# Designing a nanobody against a Pseudomonadota extracellular solute-binding protein

Target sequence: MPEAITPNWLGVDVYSTVLAYRADKFKDNGPKSWADFWDVKKFPGRRCLRRSPLDTLEQALLADGVPLDKLYPLDVDRAFKSLDKIKPHINIWWTSGAQAMQAIQSGDVDMISTWNGRAQAAKDGGAPVTIVWNQGLYSIEGWGIPKGTPRADAAKQFVRFCADAKRQALLTRTLAYGPTNKKAFETISKERATLLPTAPDNIRDMKLPSPQWWEANRQKVTERFNSWIIS

Starting nanobody, numbered sequentially: QVKLQESGGGLVQPGESLTLSCAVSVRLFSFHRLGWYRQAPGKQREMVASITIIGITNYLDSVKGRFTVSRDNTKNTVKLQMNSLKPEDTAIYYCNARFRDPYDYDDYWGQGTQVTVSS

A model of the two together, with the target as the first chain:
């Protein structure tokens, strides 16, 4: 993944914010897009979103029909108008991964925006949770090498070791999150690969949020969101 | 919720061995780090041993060479092999797991298991 490599940062893992729903509520007919999530008539039930503008504005625009490839720059006014429509129907605005996991695992909500690792952990714990990869928003977690690090050469060698396709395959056998190296999928079992955000079938329909747009706009959008959520 | 359940504590004589086990309710690869802490009466909780997702271990200096931490991803268990036990090892031992989130993390703790090494 080309976006995983920068001068002082090497992407090692991919996380995603995904739609997930309770299969005991919906079986195979749960929401499969953010437009579905916004459609309270077609998909009745308790809803949960993140109490943060990050990912949430993108989801609101996707729900309003903005194509995945035309999200950025975000139309903030349009995003908040879309959020106005769903706000009365959100039962929980989560602030931590633990809260998100508890909400879907316990059945306090029927559908949720959550990190894929938390949805998978709820499923591992026995909850009938279905993860929807369509319109997921992925982010890249990596190992950076801070300036002035003692043994920077050794640290860079370790990071490159972890980035190797065969080593990432070994890491993935113990992780819910996908490797950033496509060659790693050549050595992963097919069953395990379908659980990963970087699996070809899963990542095809996902989007990397623009870090440049968010760096320039995060403060003012966050101030607006914080005022909006309490109004 | 994530649940951690310790077992294997007890009363032993100096020089004997114990194996602590921690059953984890979700797959171990959901965690950055797994390990064991201990707390003796009137003392602060201290890290004894940890193991990362890629198998890197760390140990408290006073237990190096005597204790070994391991993980079994198939059985969702974390173990602490404690050899050559000393009275100073007497404490409540807690299993700890640090959940892997993109921008923050949660620590999960077991209820603890008592290890007593008689003097």
């Amino acid at each position: 993944m080309p976006e995983a490599i920068t001068p002082n940062w090497l992407g090692v893992d991919v996380y995603s914010t995904v739609l997930a729903y309770r299969a005991d509520k919906f079986k195979d007919n749960g929401p499969k897009s953010w437009a579905d999530f916004w459609d309270v008539k077609k998909f009745p039930g308790r809803r949960c979103l993140r109490r943060s503008p990050l990912d949430t504005l993108e989801q609101a625009l996707l729900a309003d029909g903005v194509p995945l490839d035309k999200l950025y720059p975000l139309d903030v006014d349009r995003a908040f108008k879309s959020l106005d429509k769903i706000k009365p129907h959100i039962n929980i605005w989560w602030t931590s991964g633990a809260q998100a996991m508890q909400a879907i695992q316990s059945g306090d909500v029927d559908m949720i925006s959550t990190w894929n690792g938390r949805a998978q952990a709820a499923k591992d714990g026995g909850a009938p949770v279905t993860i929807v990869w369509n319109q997921g928003l992925y982010s890249i977690e990596g190992w950076g090498i801070p300036k002035g690090t003692p043994r920077a050469d050794a640290a860079k060698q370790f990071v490159r070791f972890c980035a190797d396709a065969k080593r990432q395959a070994l890491l993935t056998r113990t992780l819910a999150y996908g490797p950033t190296n496509k060659k790693a999928f050549e050595t992963i079992s097919k069953e395990r690969a379908t659980l990963l955000p970087t699996a070809p079938d899963n990542i095809r329909d996902m989007k990397l949020p623009s870090p440049q747009w968010w760096e320039a706009n995060r403060q003012k959008v966050t101030e607006r969101f914080n005022s909006w959520i309490i109004s | 919720q994530v649940k951690l359940q310790e077992s294997g504590g007890g009363l032993v004589q100096p020089g004997e061995s114990l194996t602590l086990s921690c059953a984890v309710s979700v797959r171990l690869f959901s965690f950055h780090r797994l390990g064991w802490y201990r707390q003796a009466p009137g003392k602060q909780r201290e890290m004894v041993a940890s193991i990362t997702i890629i198998g890197i271990t760390n140990y408290l200096d006073s237990v190096k060479g005597r204790f070994t931490v391991s993980r079994d991803n198939t059985k969702n268990t974390v173990k602490l092999q404690m050899n050559s036990l000393k009275p100073e090892d007497t404490a409540i031992y807690y299993c700890n797991a640090r959940f892997r989130d993109p921008y923050d993390y949660d620590d999960y703790w077991g209820q603890g298991t008592q290890v007593t090494v008689s003097s």

All structures and outcomes here were computed, not measured.

## 1. Phe99 to Tyr, Pro102 to Gly

This mutant's predicted affinity was lower than that of the starting design, which remained the current lead. In the binder's CDR3 loop, Phe99 had rested against the target's Gly117, Arg118 and Ala121, and Pro102 against its Tyr15 and Trp115. The mutant had no reliable pose. An added hydroxyl or the loss of proline's rigid ring could have disturbed these contacts.

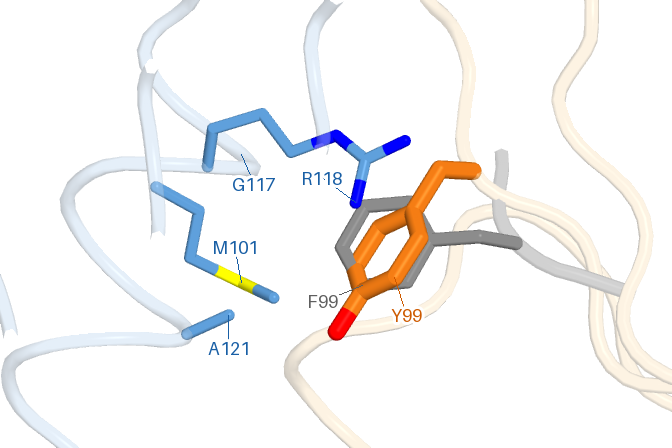
Phe99 to Tyr, with target Met101, Arg118 and Ala121 (old side chain gray, new orange, target blue). These views use one predicted model apiece and draw its polar contacts as dashes; the discussion ignores those that don't recur across predictions.

## 2. Phe99 to Glu, Asp101 to Gln

These replacements likely made a looser binder than the current lead. Binder Asp101 had touched target Trp115 and formed a salt bridge with Arg118. Neutral glutamine could not preserve that charge pair, while glutamate put a charge where an aromatic ring had been. No convincing complex emerged.

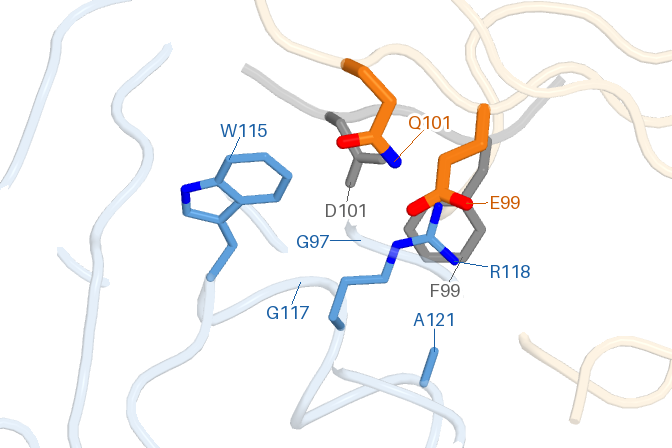
Phe99 to Glu and Asp101 to Gln, laid onto the earlier pose, with target Trp115 and Arg118.

## 3. Phe99 to Tyr, Tyr103 to Asp

The mutant was expected to bind less tightly than the current lead, and its placement was uncertain. Tyr103, in CDR3, had made no consistent target contact. Suspicion therefore fell on Tyr99, shared with the first mutant, although it was never tested alone.

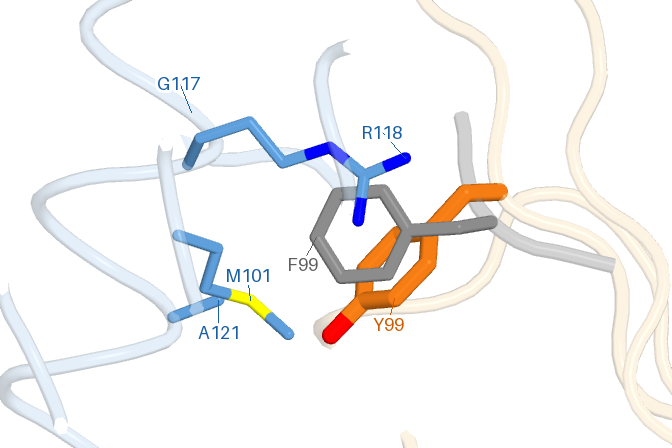
Phe99 to Tyr, with target Gly117, Arg118 and Ala121.

## 4. Arg27 to Ile, Asp101 to Trp

In the prediction, this pair reduced binding relative to the current lead. Two salt bridges had been at stake, one from CDR1 Arg27 to target Asp124 and one from binder Asp101 to target Arg118. Neither hydrophobic replacement could supply the charge, which may explain why no pose was dependable.

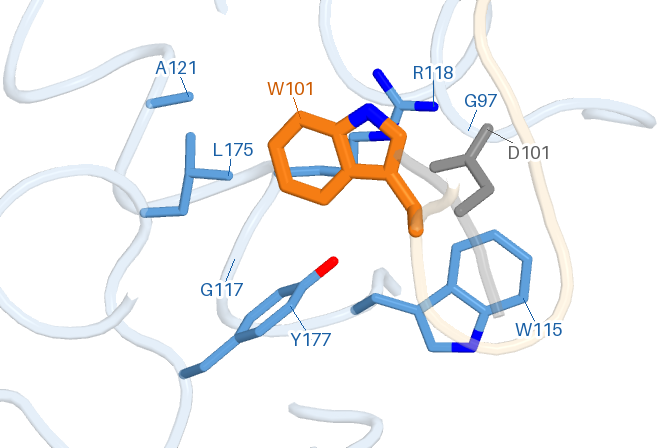
Asp101 to Trp, with target Trp115 and Arg118.

## 5. Ser30 to Arg, Tyr108 to His

With these replacements, predicted binding fell below the current lead's, and the pose was unresolved. Ser30, in CDR1, had only grazed target Ala121, Asp124 and Thr174, while CDR3 Tyr108 had hydrogen-bonded to target Arg118. Arginine may have been too bulky, or histidine too short to keep the bond.

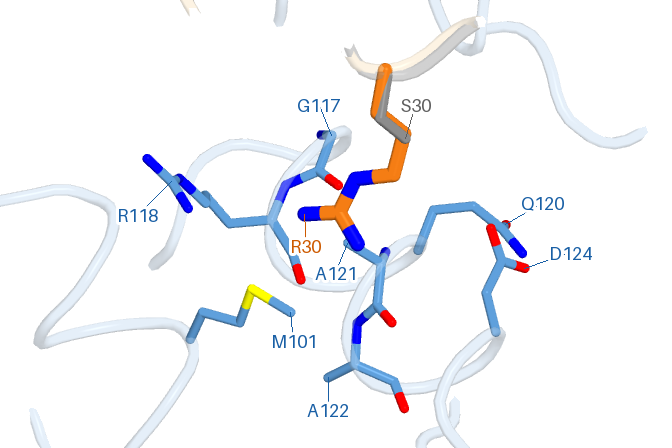
Ser30 to Arg, laid onto the earlier pose, with target Ala121 and Asp124.

## 6. Phe99 to Trp, Pro102 to Ala

Computed affinity was lower than the current lead's, with no trustworthy pose. Tryptophan may have crowded the site beside target Arg118 and Ala121, and alanine offered less surface than proline to target Tyr15 and Trp115.

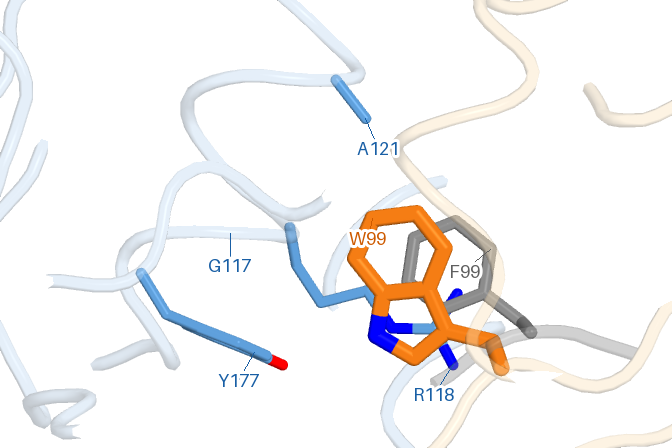
Phe99 to Trp, with target Gly117, Arg118 and Ala121.

## 7. Ser30 to Gly, His32 to Trp

This pair probably loosened binding compared with the current lead. Both CDR1 residues had been peripheral, with His32 just brushing target Glu141. Such faint contacts did not explain why the mutant lacked a clear pose.

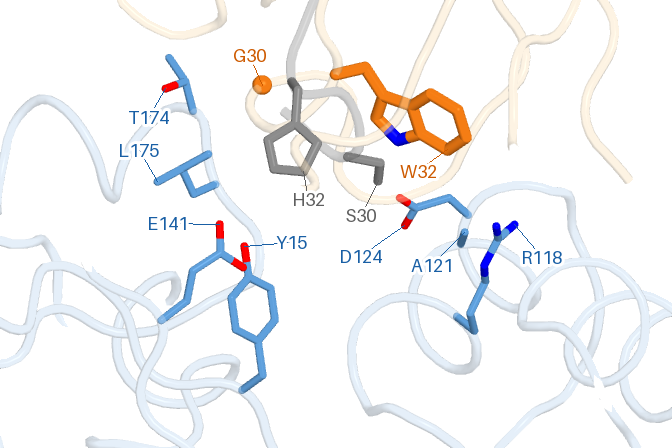
Ser30 to Gly and His32 to Trp, laid onto the earlier pose, with target Asp124 and Glu141.

## 8. Arg100 to Phe, Pro102 to Lys

The mutant was predicted to bind less tightly than the current lead and could not be placed reliably. Arg100, in CDR3, had formed salt bridges with Asp13 and Glu141 on the target's strands. Phenylalanine could not pair with these acids, and lysine replaced the proline ring that had met target Tyr15 and Trp115.

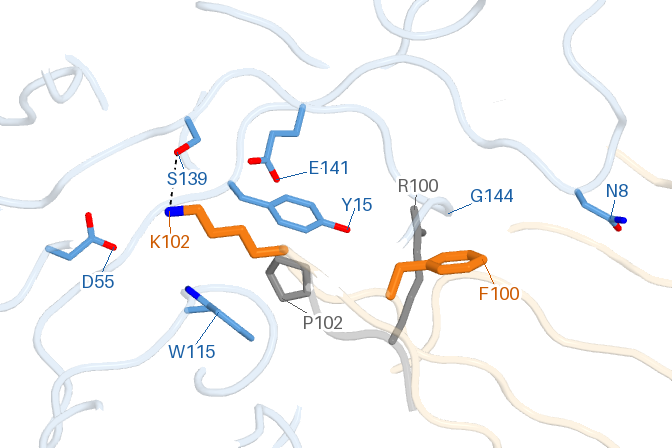
Arg100 to Phe and Pro102 to Lys, with target Tyr15, Trp115 and Glu141.

## 9. Val26 to Asn, Ile54 to Ala, Arg100 to Lys

Together, these replacements boosted predicted binding, and the mutant became the current lead. Binder Lys100 kept the salt bridge to target Glu141 and a backbone hydrogen bond to Tyr177, but lost Asp13. In CDR1, Val26 had lain against target Ala121 and Asp124, whereas Asn26 only skimmed Met101 and Ala121. In CDR2, Ala54 met target Leu170 instead of Phe158 and Leu171.

The pose shifted, bringing binder Tyr103 onto target Glu141 and breaking the bond from binder Gln1 to target Gln105. The gain may have reflected this reseating, but no single replacement could be credited.

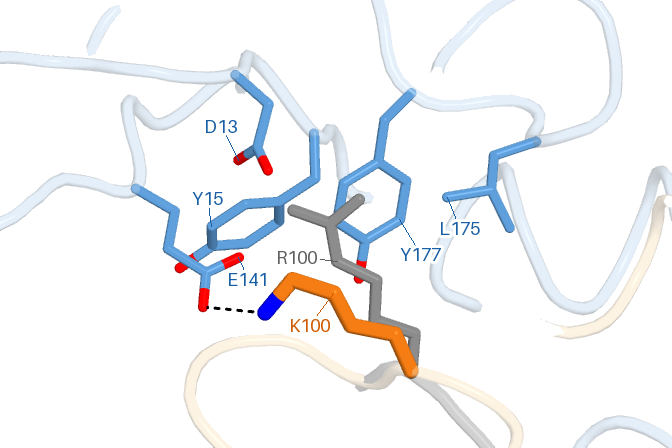
Arg100 to Lys, with target Asp13, Glu141 and Tyr177.

## 10. Ser30 to Asp, Asp104 to Glu

With this pair, modelled binding dropped far below the current lead's, leaving no credible pose. Binder Ser30 had lain near target Asp124, so repulsion was possible. Asp104, in CDR3, had lacked a stable target contact, and the contacts did not explain so large a loss.

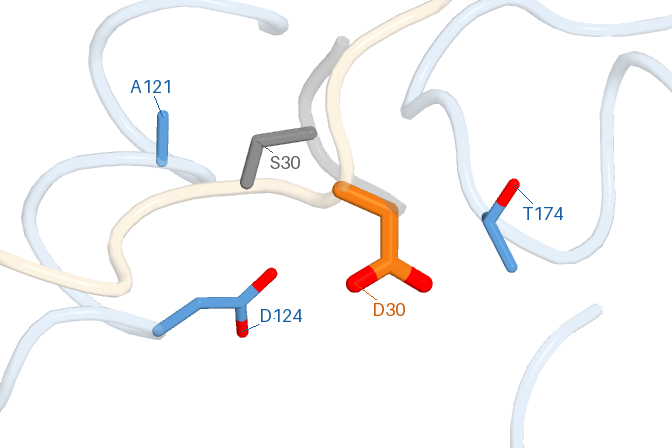
Ser30 to Asp, laid onto the earlier pose, with target Ala121 and Asp124.

## 11. Lys100 to Arg, Tyr103 to Asp

Predicted affinity was lower than the current lead's, and the pose was doubtful. Binder Tyr103 had by now been lying against target Glu141 and hydrogen-bonding to the backbones of Ile140 and Gly142. Aspartate removed that ring and risked repelling Glu141, though restoring arginine may also have contributed.

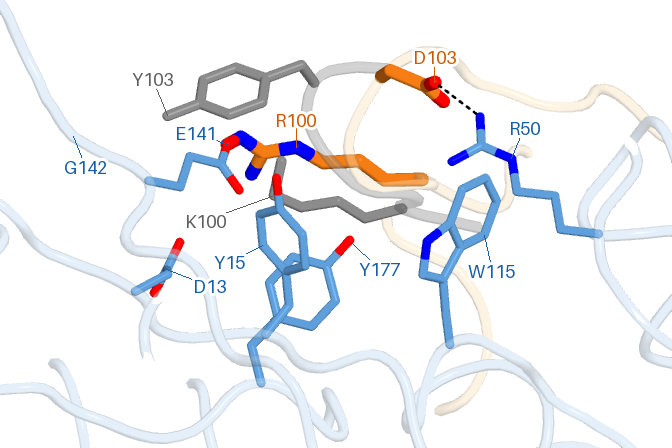
Lys100 to Arg and Tyr103 to Asp, with target Glu141, Gly142 and Tyr177.

## 12. Phe29 to Tyr, Ser30 to Asp

These replacements made a far tighter predicted binder, which became the current lead. In CDR1, Phe29 had scarcely reached target Arg192; in a shifted pose, Tyr29 settled against both Ile188 and Arg192. Binder Asp30 contacted target Ala121 and Asp124 and formed a salt bridge with Arg192, perhaps offsetting the like charge of Asp124. Asp30 had also appeared in the much weaker mutant 10, so its effect evidently depended on the accompanying replacement.

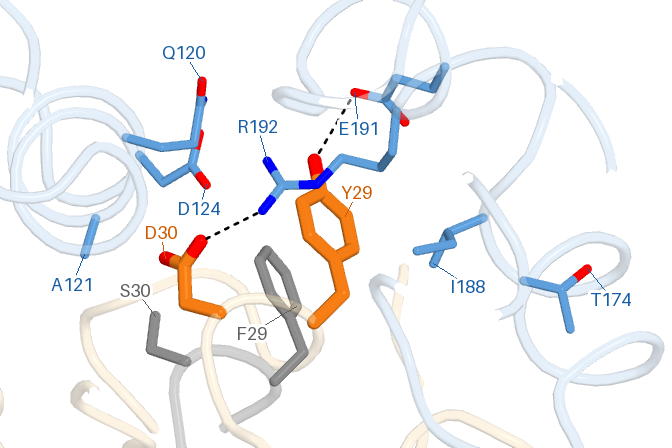
Phe29 to Tyr and Ser30 to Asp, with target Asp124, Ile188 and Arg192.

## 13. Ile56 to Glu, Tyr108 to Ile

The mutant was expected to bind more tightly than the current lead, and it took over that role. Position 56, in CDR2, had no persistent target contact before or after, and binder Ile108 gave up the hydrogen bond to target Arg118. Elsewhere, binder Phe99 gained contact with target Met101 and binder Asp106 with Arg118, while binder Tyr29 no longer pressed against Arg192. Removing the large Tyr108 may have let CDR3 settle closer to the target.

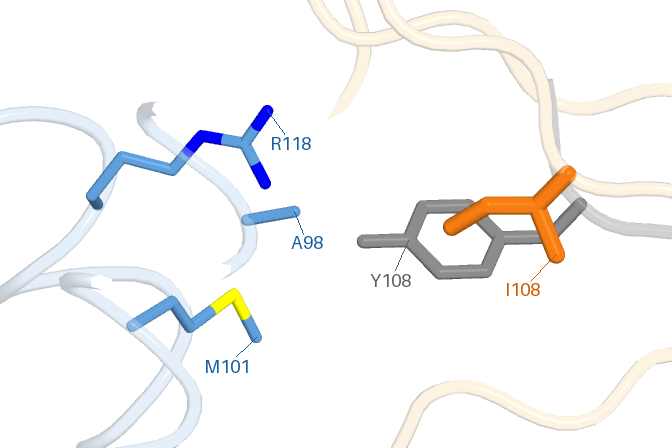
Tyr108 to Ile, with target Ala98, Met101 and Arg118.

## 14. Tyr29 to Ile, Phe99 to Ile, Pro102 to Asn

These replacements sharply reduced computed binding relative to the current lead, and no firm pose remained. Three binder rings vanished together: Tyr29 from target Ile188, Phe99 from Met101, Arg118 and Ala121, and Pro102 from Tyr15 and Trp115. Branched or polar side chains probably matched these surfaces poorly, but their individual costs were unknown.

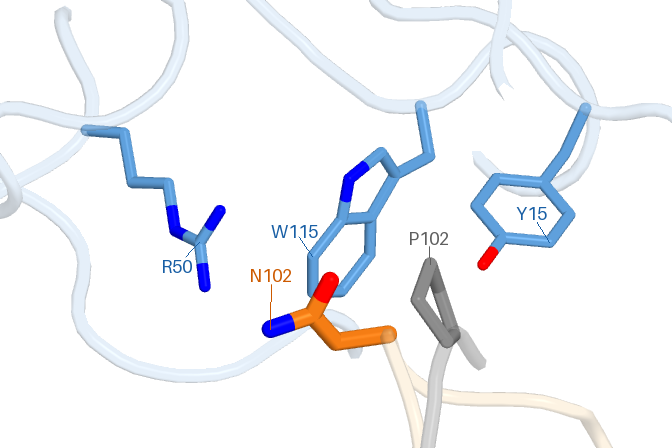
Pro102 to Asn, laid onto the earlier pose, with target Tyr15 and Trp115.

## 15. Arg27 to Lys, Asp106 to Glu

With both charges conserved, predicted binding was enhanced over the current lead's, and the replacements were kept. Binder Lys27 stayed against target Asp124. In CDR3, Glu106 retained the salt bridge to target Arg118 and also touched Ala98, plausibly through its extra methylene. Binder Tyr29 gained a hydrogen bond to the backbone of target Thr187.

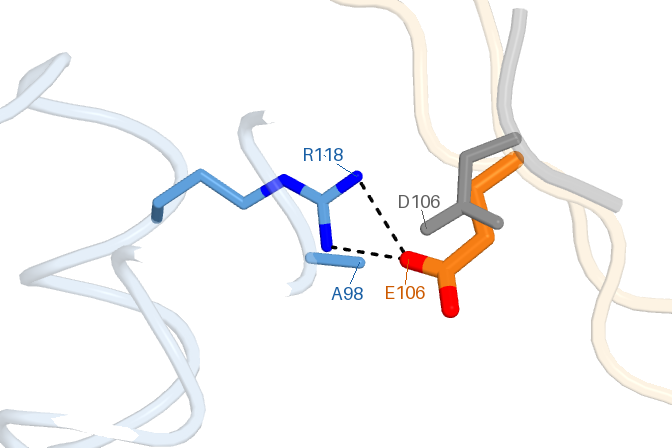
Asp106 to Glu, with target Ala98 and Arg118.

## The resulting design

Mutant 15, which also carried the replacements from mutants 9, 12 and 13, was the best overall. It was predicted to bind far better than the starting design, with a confidently modelled interface.

Final sequence: QVKLQESGGGLVQPGESLTLSCAVSNKLYDFHRLGWYRQAPGKQREMVASITIAGETNYLDSVKGRFTVSRDNTKNTVKLQMNSLKPEDTAIYYCNARFKDPYDYEDIWGQGTQVTVSS

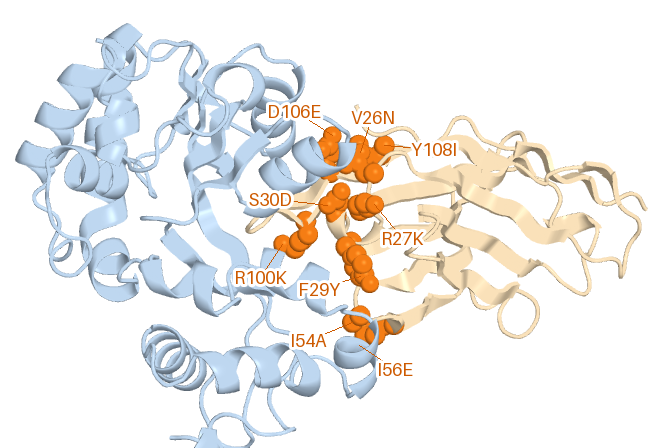
The final complex, with the target pale blue, the binder pale orange and the changed side chains as orange spheres.

## What the predictions favored

CDR3 carried most of the interface. The predictions favored phenylalanine at binder position 99, against the target's helical Met101, Arg118 and Ala121, and proline at 102, against its Tyr15 and Trp115. They also favored acids at binder positions 101 and 106 to pair with target Arg118, and lysine at 100 with tyrosine at 103 to engage target Glu141.

In CDR1, the preferred set was a basic residue at 27 beside target Asp124, tyrosine at 29 reaching target Thr187 and Arg192, and aspartate at 30 in that tyrosine's company. The hydrogen bond from binder Tyr108 was dispensable.

The changes to avoid were replacing binder Phe99 or Pro102, removing the charge at 100 or 101, and putting aspartate at 103. Every mutant containing one had weaker predicted binding, although none of these replacements was tested alone.